# A minibinder against a tetratricopeptide repeat protein

The target is a tetratricopeptide repeat protein from Pseudomonadota, possibly just one domain of it. Its site is mostly helical, with flanking loops, and mixes hydrophobic and polar side chains. A 93-residue minibinder meets it with two helices. All structures and binding outcomes here come from computer prediction rather than measurement.

Target: PATFQQMPANPALTVWLAINKAYLAGAEGGLGPLSLANEAKALLEKVIPTAPNTLDGSAYTSLGSLYYKVPGWPLGFGDDEKAEEMLKKALEINPKGIDPNYFYGDFLAEDGRRTEAKVYLTRAKQAEPRLNRLLADKGRQLEIDAAWEKLK

Starting binder: SERFEEILKKFIRLFERNTERLERLLERSKDDDDPKFERLERLGEMLFKLFFRIRRAPEDYDEDYLEDILAKFDELEAELDEFEEDEDEDEDD

This is the structural model for those sequences.
């Protein structure tokens, strides 16, 4: 029972906390949000080894998005290769989910891979709504529409 | 867009408070079924959804709609205030 003393954390809520910190970093802008992004990264790195399937792979989705949204060296830890690796893991866990398809599509659009981005954004737009998350899914559809506008 | 800036500031302030409370509960709690986690998760989702409604095209919304959004943030602030009062009472001992 190697990790028993390390299991007091709630993995689902830990991922939620990381998602919240990542969103605050994006909403605040500037260099100050980097500490929030670093905190989110650390939380996600704790969840992945012990509970990789938490919230249908959302730890991978969130960590992948941090890697492509945070600046790369020397300002931050951003790394497009790691972003793609993490987002592909999220798709392996939840291939039809709205979030992994949206974030991978958005990453591909930012990376200039326009034709590939449209494939994944289309899948995200067509994904089945989660019955207990209908309002969150509606918000994601608006972001998908925005990503499409950037590709036109 | 002064009204969008006001809404953005309210969102950031309330979302930071909600996030700090979530972090405190995760640092203290050893159980994953504490109903306080569910309350904070719902509050965070509601704050996010309200901001998300207007984030895309803030110039497309009239004054009455923006005031309605601000009023909804006030309602969520009251819920967070209530949560914080309940949590402080549980820490009495």
């Amino acid at each position: 029972p190697a990790t028993f003393q390390q299991m007091p954390a709630n993995p689902a809520l830990t991922v939620w906390l990381a998602i919240n910190k990542a969103y605050l970093a994006g909403a605040e802008g500037g260099l100050g949000p980097l500490s929030l992004a670093n905190e989110a990264k650390a939380l996600l790195e704790k969840v992945i080894p012990t509970a990789p399937n938490t919230l249908d792979g959302s730890a991978y989705t969130s960590l992948g998005s941090l890697y492509y949204k945070v600046p790369g060296w020397p300002l931050g830890f951003g790394d497009d290769e790691k972003a793609e690796e993490m987002l592909k893991k999220a798709l392996e866990i939840n291939p039809k989910g709205i979030d992994p398809n949206y974030f991978y599509g958005d990453f591909l659009a930012e990376d200039g891979r326009r034709t590939e981005a449209k494939v994944y954004l289309t899948r995200a737009k067509q994904a089945e709504p989660r019955l207990n998350r209908l309002l969150a899914d509606k918000g994601r559809q608006l972001e998908i529409d925005a990503a499409w506008e950037k590709l036109k | 867009s002064e009204r969008f800036e006001e809404i953005l500031k309210k969102f950031i302030r309330l979302f930071e408070r909600n996030t700090e409370r979530l972090e405190r509960l995760l640092e203290r709690s050893k159980d994953d079924d504490d109903p306080k986690f569910e309350r904070l998760e719902r509050l965070g989702e509601m704050l996010f959804k309200l901001f998300f409604r207007i984030r895309r095209a803030p110039e497309d919304y009239d004054e009455d709609y923006l005031e309605d959004i601000l009023a909804k943030f006030d309602e969520l602030e009251a819920e967070l205030d209530e949560f914080e009062e309940d949590e402080d009472e549980d820490e009495d001992d």

Each mutant changes one binder residue in the baseline, the best design so far.

## Helix 1 and the C-terminal part of helix 2

Problem: What does E23G do in helix 1?

Solution: It is predicted to weaken binding. Binder E23 rests on target L17 and forms a salt bridge with target K21, whereas the mutant cannot be placed reliably. Glycine offers neither interaction and may also loosen the helix.

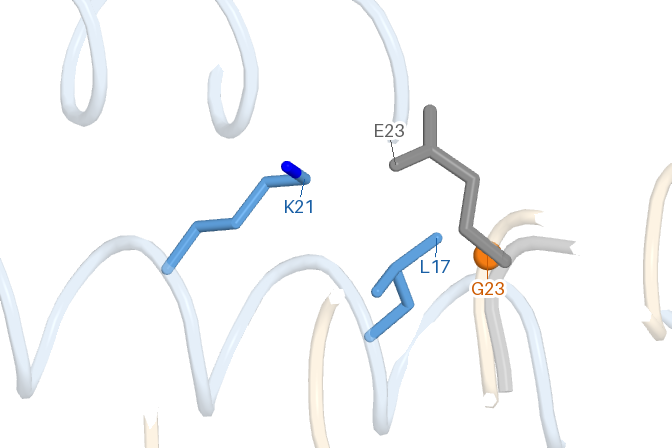
E23G beside target L17 and K21, with the old side chain gray, the new one orange and target residues blue. These views use one predicted model apiece and draw its polar contacts as dashes; only those that persist from model to model count as bonds in the text.

Problem: How does F52M fare in helix 2?

Solution: Predicted binding is about the same. Binder F52 lies against target L142 and E143, while methionine only grazes E143. Those ring contacts seem dispensable, but the baseline keeps F52.

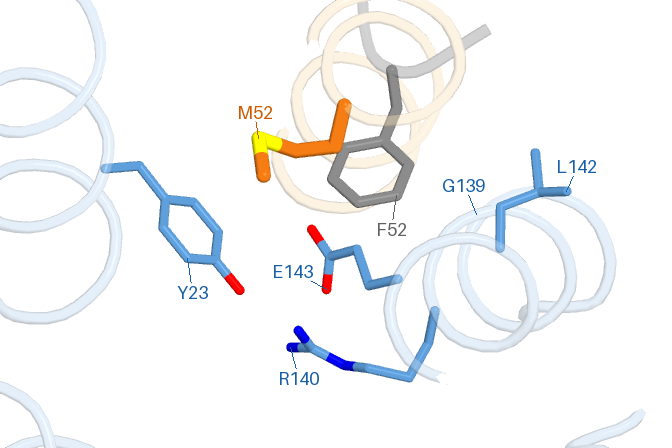
F52M with target Y23, G139, R140, L142 and E143.

Problem: What about E23I, a hydrophobic replacement?

Solution: This mutation is predicted to weaken binding, and its placement is uncertain. Isoleucine could in principle cover target L17 but cannot pair with K21. Glycine also lacks that charge, suggesting that the salt bridge matters.

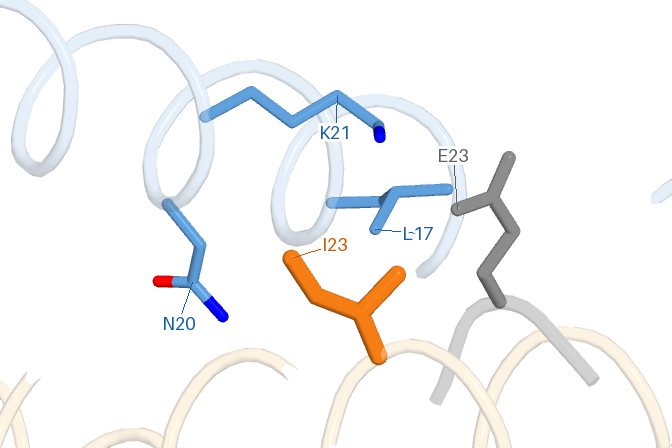
E23I overlaid on the baseline pose, near target L17, N20 and K21.

Problem: What follows from L26F in helix 1?

Solution: A large weakening of binding is predicted. Binder L26 nestles against target L13, and with phenylalanine no dependable arrangement emerges. The rigid ring is probably too bulky for this hydrophobic spot.

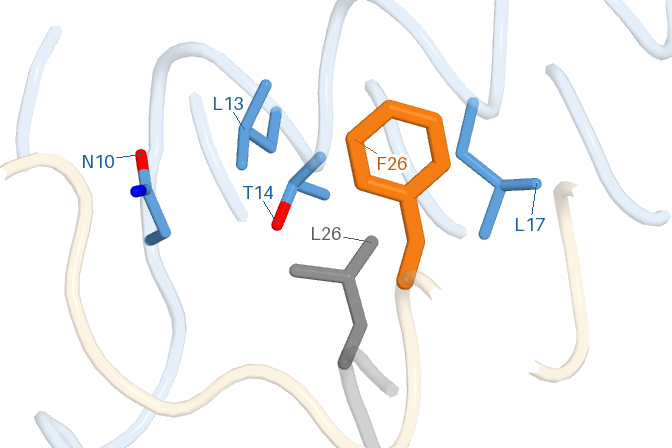
L26F overlaid on the baseline pose, near target N10, L13, T14 and L17.

Problem: How does T19W change helix 1's fit?

Solution: It is predicted to weaken binding sharply. The binder's small threonine sits against target N20 and L24, while the mutant has no convincing fit. Tryptophan likely needs more room than the facing helices leave.

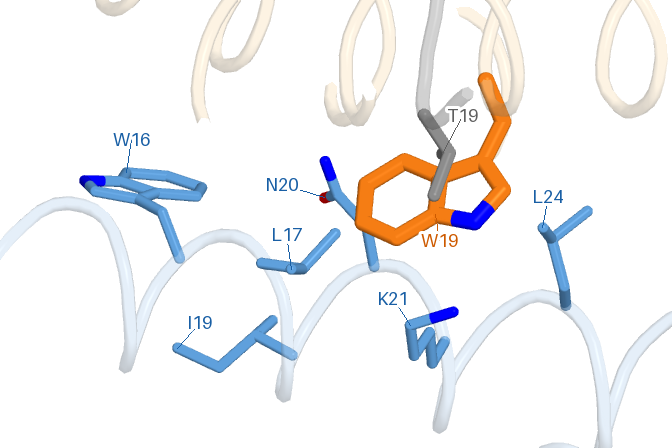
T19W overlaid on the baseline pose, near target W16, L17, I19, N20, K21 and L24.

## The loop and the beginning of helix 2

Problem: What is the effect of F37A, early in helix 2?

Solution: It is predicted to strengthen binding greatly and becomes the baseline. Binder F37 leaned on target L13, whereas A37 hydrogen-bonds through its backbone to target N10.

The binder also shifts. Its L40 now meets target L13, its F48 reaches target W16, and its E41 moves from W16 to target A12. Binder I12 loses target E28, and binder T19 loses target L24. The ring may have been holding helix 2 away from a better seat.

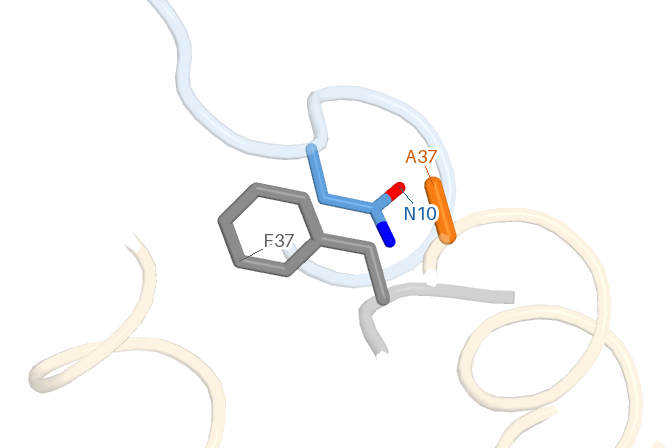
F37A near target N10, with the F37 binder overlaid on the mutant's pose.

Problem: What does A37Q do at the same position?

Solution: Predicted binding hardly changes, so A37 stays. Glutamine keeps the backbone hydrogen bond to target N10 and also bonds to it through its side chain. Since alanine and glutamine do equally well, shedding the ring probably matters more than being tiny.

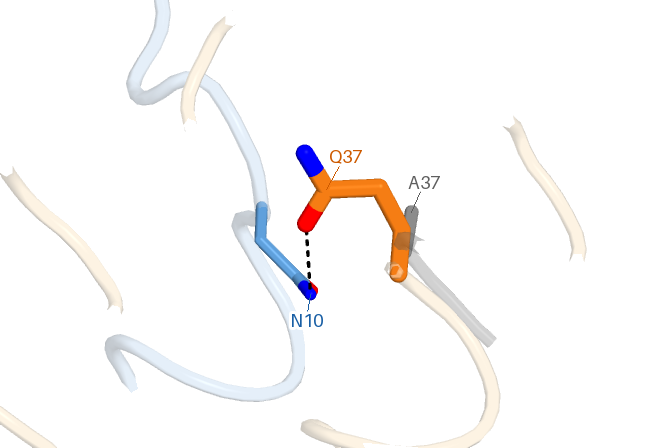
A37Q beside target N10.

Problem: How does D32S fare in the loop between the helices?

Solution: It leaves predicted binding about level and is not kept. Binder D32 touched target N10 in the starting design but has no lasting partner in this baseline. Serine settles against target A9, a peripheral contact that apparently adds little.

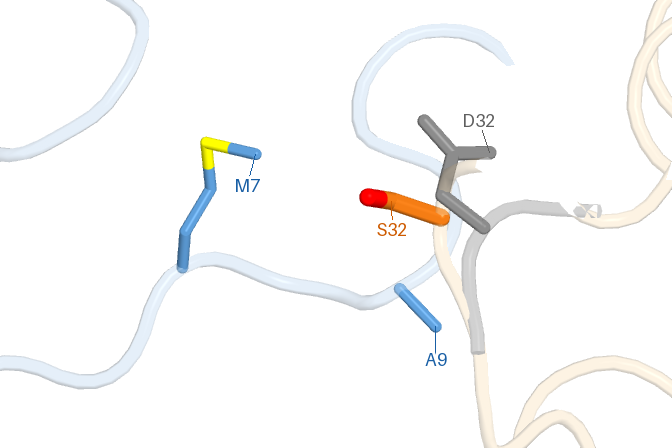
D32S with target M7 and A9.

## The face of helix 2

Problem: What happens with G44K, midway along the helix?

Solution: The mutation is predicted to weaken binding severely. Binder G44 just brushes target L13, W16 and N20, and the lysine mutant finds no clear position. Glycine likely permits a close approach that a long, charged side chain obstructs.

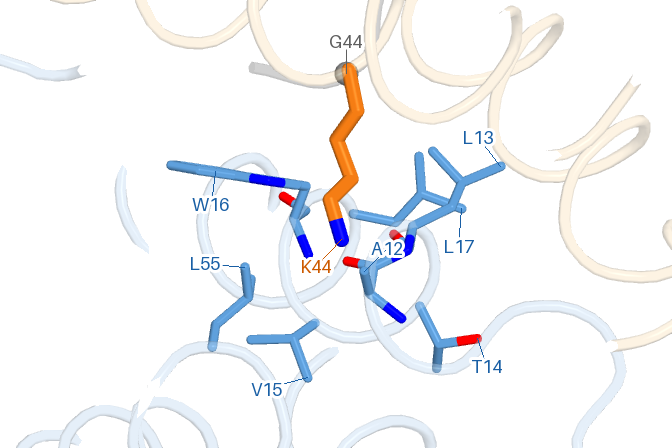
G44K overlaid on the baseline pose, near target A12, L13, T14, V15, W16, L17 and L55.

Problem: What does E45P do next door?

Solution: Much weaker binding is predicted. Binder E45 lies on target W16 and forms a salt bridge with target R133, while the mutant's placement is unreliable. Proline lacks the backbone NH that a helix needs and probably distorts this stretch.

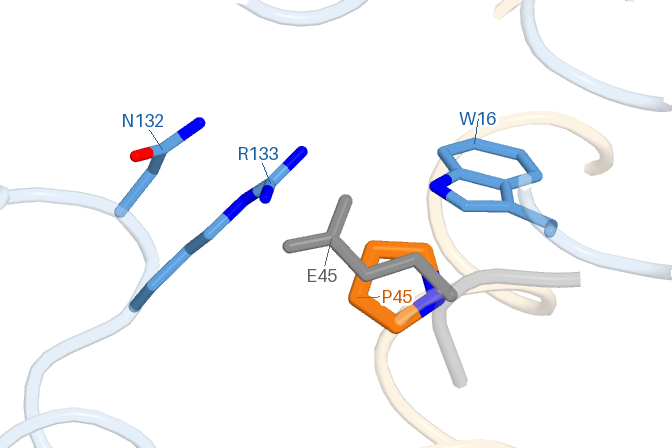
E45P with target W16, N132 and R133.

Problem: And E45Y?

Solution: Binding is predicted to stay much the same, and the baseline retains E45. Tyrosine presses against target W16 and R133 and hydrogen-bonds to the backbone of target N132, while binder F52 loses contact with target G139. The salt bridge thus appears replaceable, which supports helix distortion as the explanation for proline.

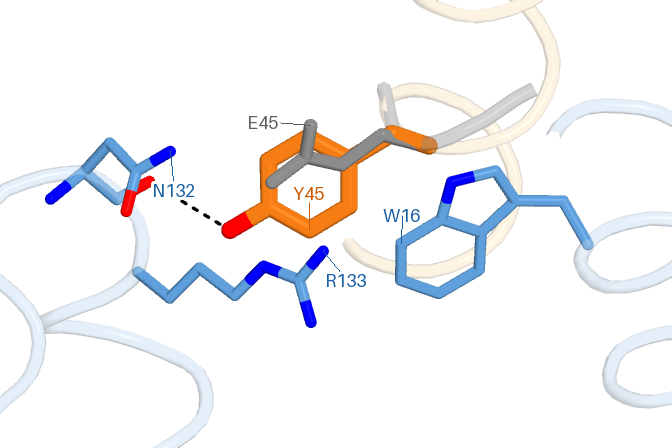
E45Y with target W16, N132 and R133.

Problem: What comes of reversing a charge with K49D?

Solution: No real change in binding is predicted, so K49 remains. The binder's lysine hydrogen-bonds to the backbone of target N132, whereas the shorter aspartate only skims target L135 and A136. That bond seems to contribute little.

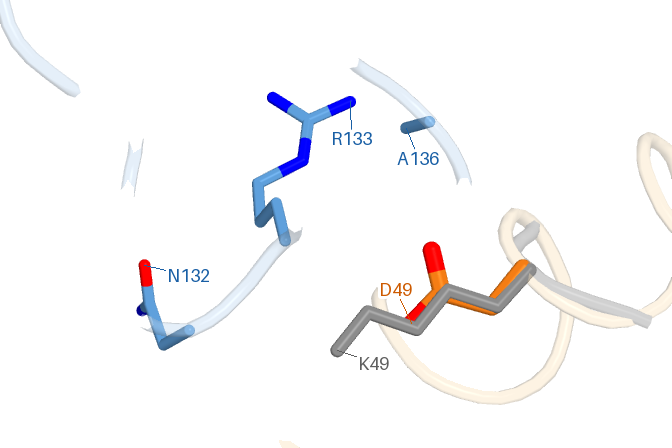
K49D with target N132, R133 and A136.

Problem: How does R53Q fare one turn further along?

Solution: Predicted binding holds steady, and the mutation is not adopted. Binder R53 rests on target L135, which glutamine scarcely reaches, while binder F52 gains contact with target E143. These changes may offset each other, or both may be minor.

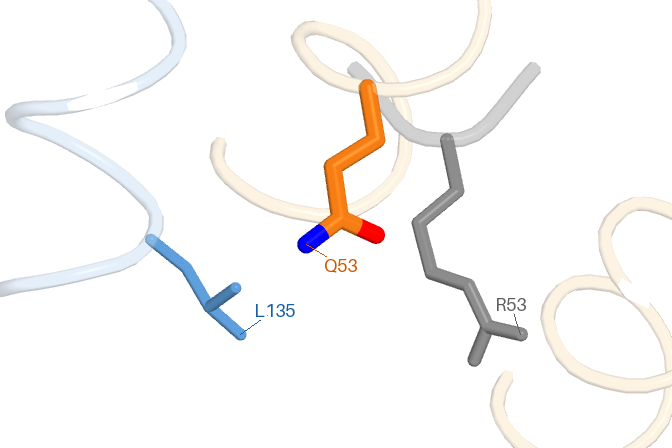
R53Q beside target L135.

Problem: What does F48L do in the middle of this face?

Solution: It is predicted to weaken binding substantially. Binder F48 fits against target W16, I19 and Y23, but the leucine mutant cannot be positioned with confidence. Hydrophobicity alone seems insufficient here, as leucine lacks the broad, flat surface that suits these aromatic neighbours.

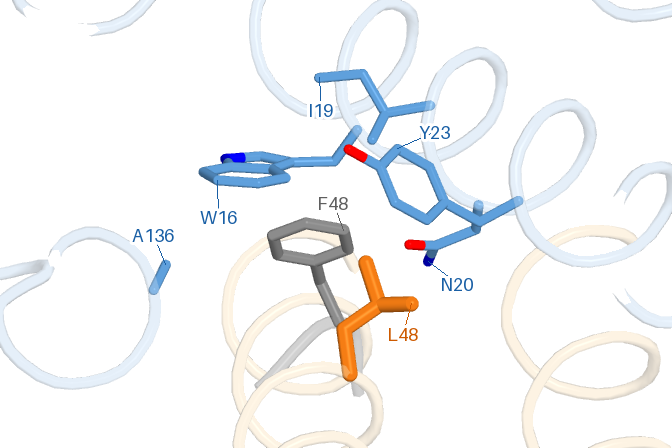
F48L overlaid on the baseline pose, near target W16, I19, N20, Y23 and A136.

Problem: What is the result of E41A, earlier in the helix?

Solution: It is predicted to strengthen binding and becomes the baseline. Binder E41 touched target A12, whereas alanine sits against both A12 and L13, and binder L22 also gains contact with L13. A small nonpolar side chain probably suits this hydrophobic patch better than a charged one, and alanine favors helices.

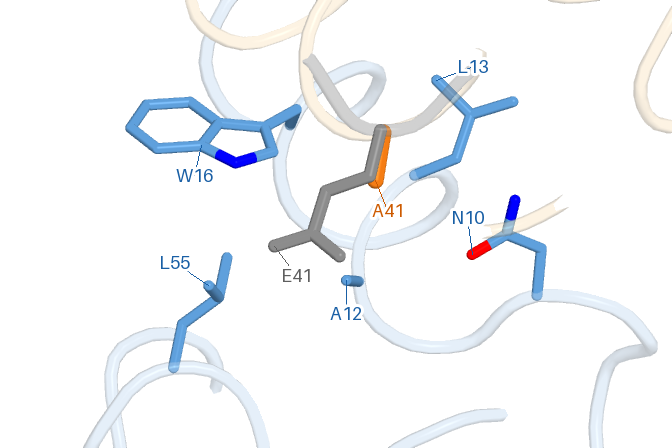
E41A with target N10, A12, L13, W16 and L55.

## The whole interface

The best design carries F37A and E41A. It is predicted to bind far more strongly than the starting binder, with a confidently modelled interface.

Final binder: SERFEEILKKFIRLFERNTERLERLLERSKDDDDPKAERLARLGEMLFKLFFRIRRAPEDYDEDYLEDILAKFDELEAELDEFEEDEDEDEDD

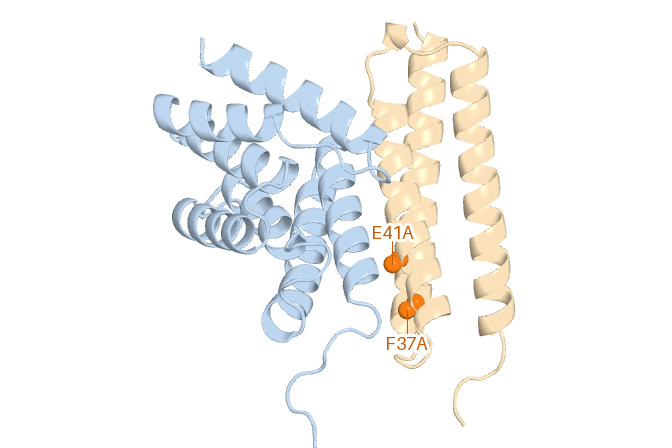
The final complex, with the target pale blue, the binder pale orange and the mutated side chains as orange spheres.

On binder helix 2, the predictions favor an aromatic ring at 48 against target W16, I19 and Y23. They favor glycine at 44, whose backbone bonds to target N20 in the final design, and alanine at 41 against target A12 and L13. At 37, alanine or glutamine allows a backbone bond to target N10.

On binder helix 1, they favor glutamate at 23 to pair with target K21, leucine at 26 beside target L13 and L17, and compact threonine over tryptophan at 19. Binder positions 32, 49, 52 and 53 tolerate the replacements tried, and 45 accepts glutamate or tyrosine.

The predictions argue against bulky rings at binder positions 19, 26 and 37, long charged side chains at 41 and 44, proline at 45, and giving up the charge at 23 or the ring at 48.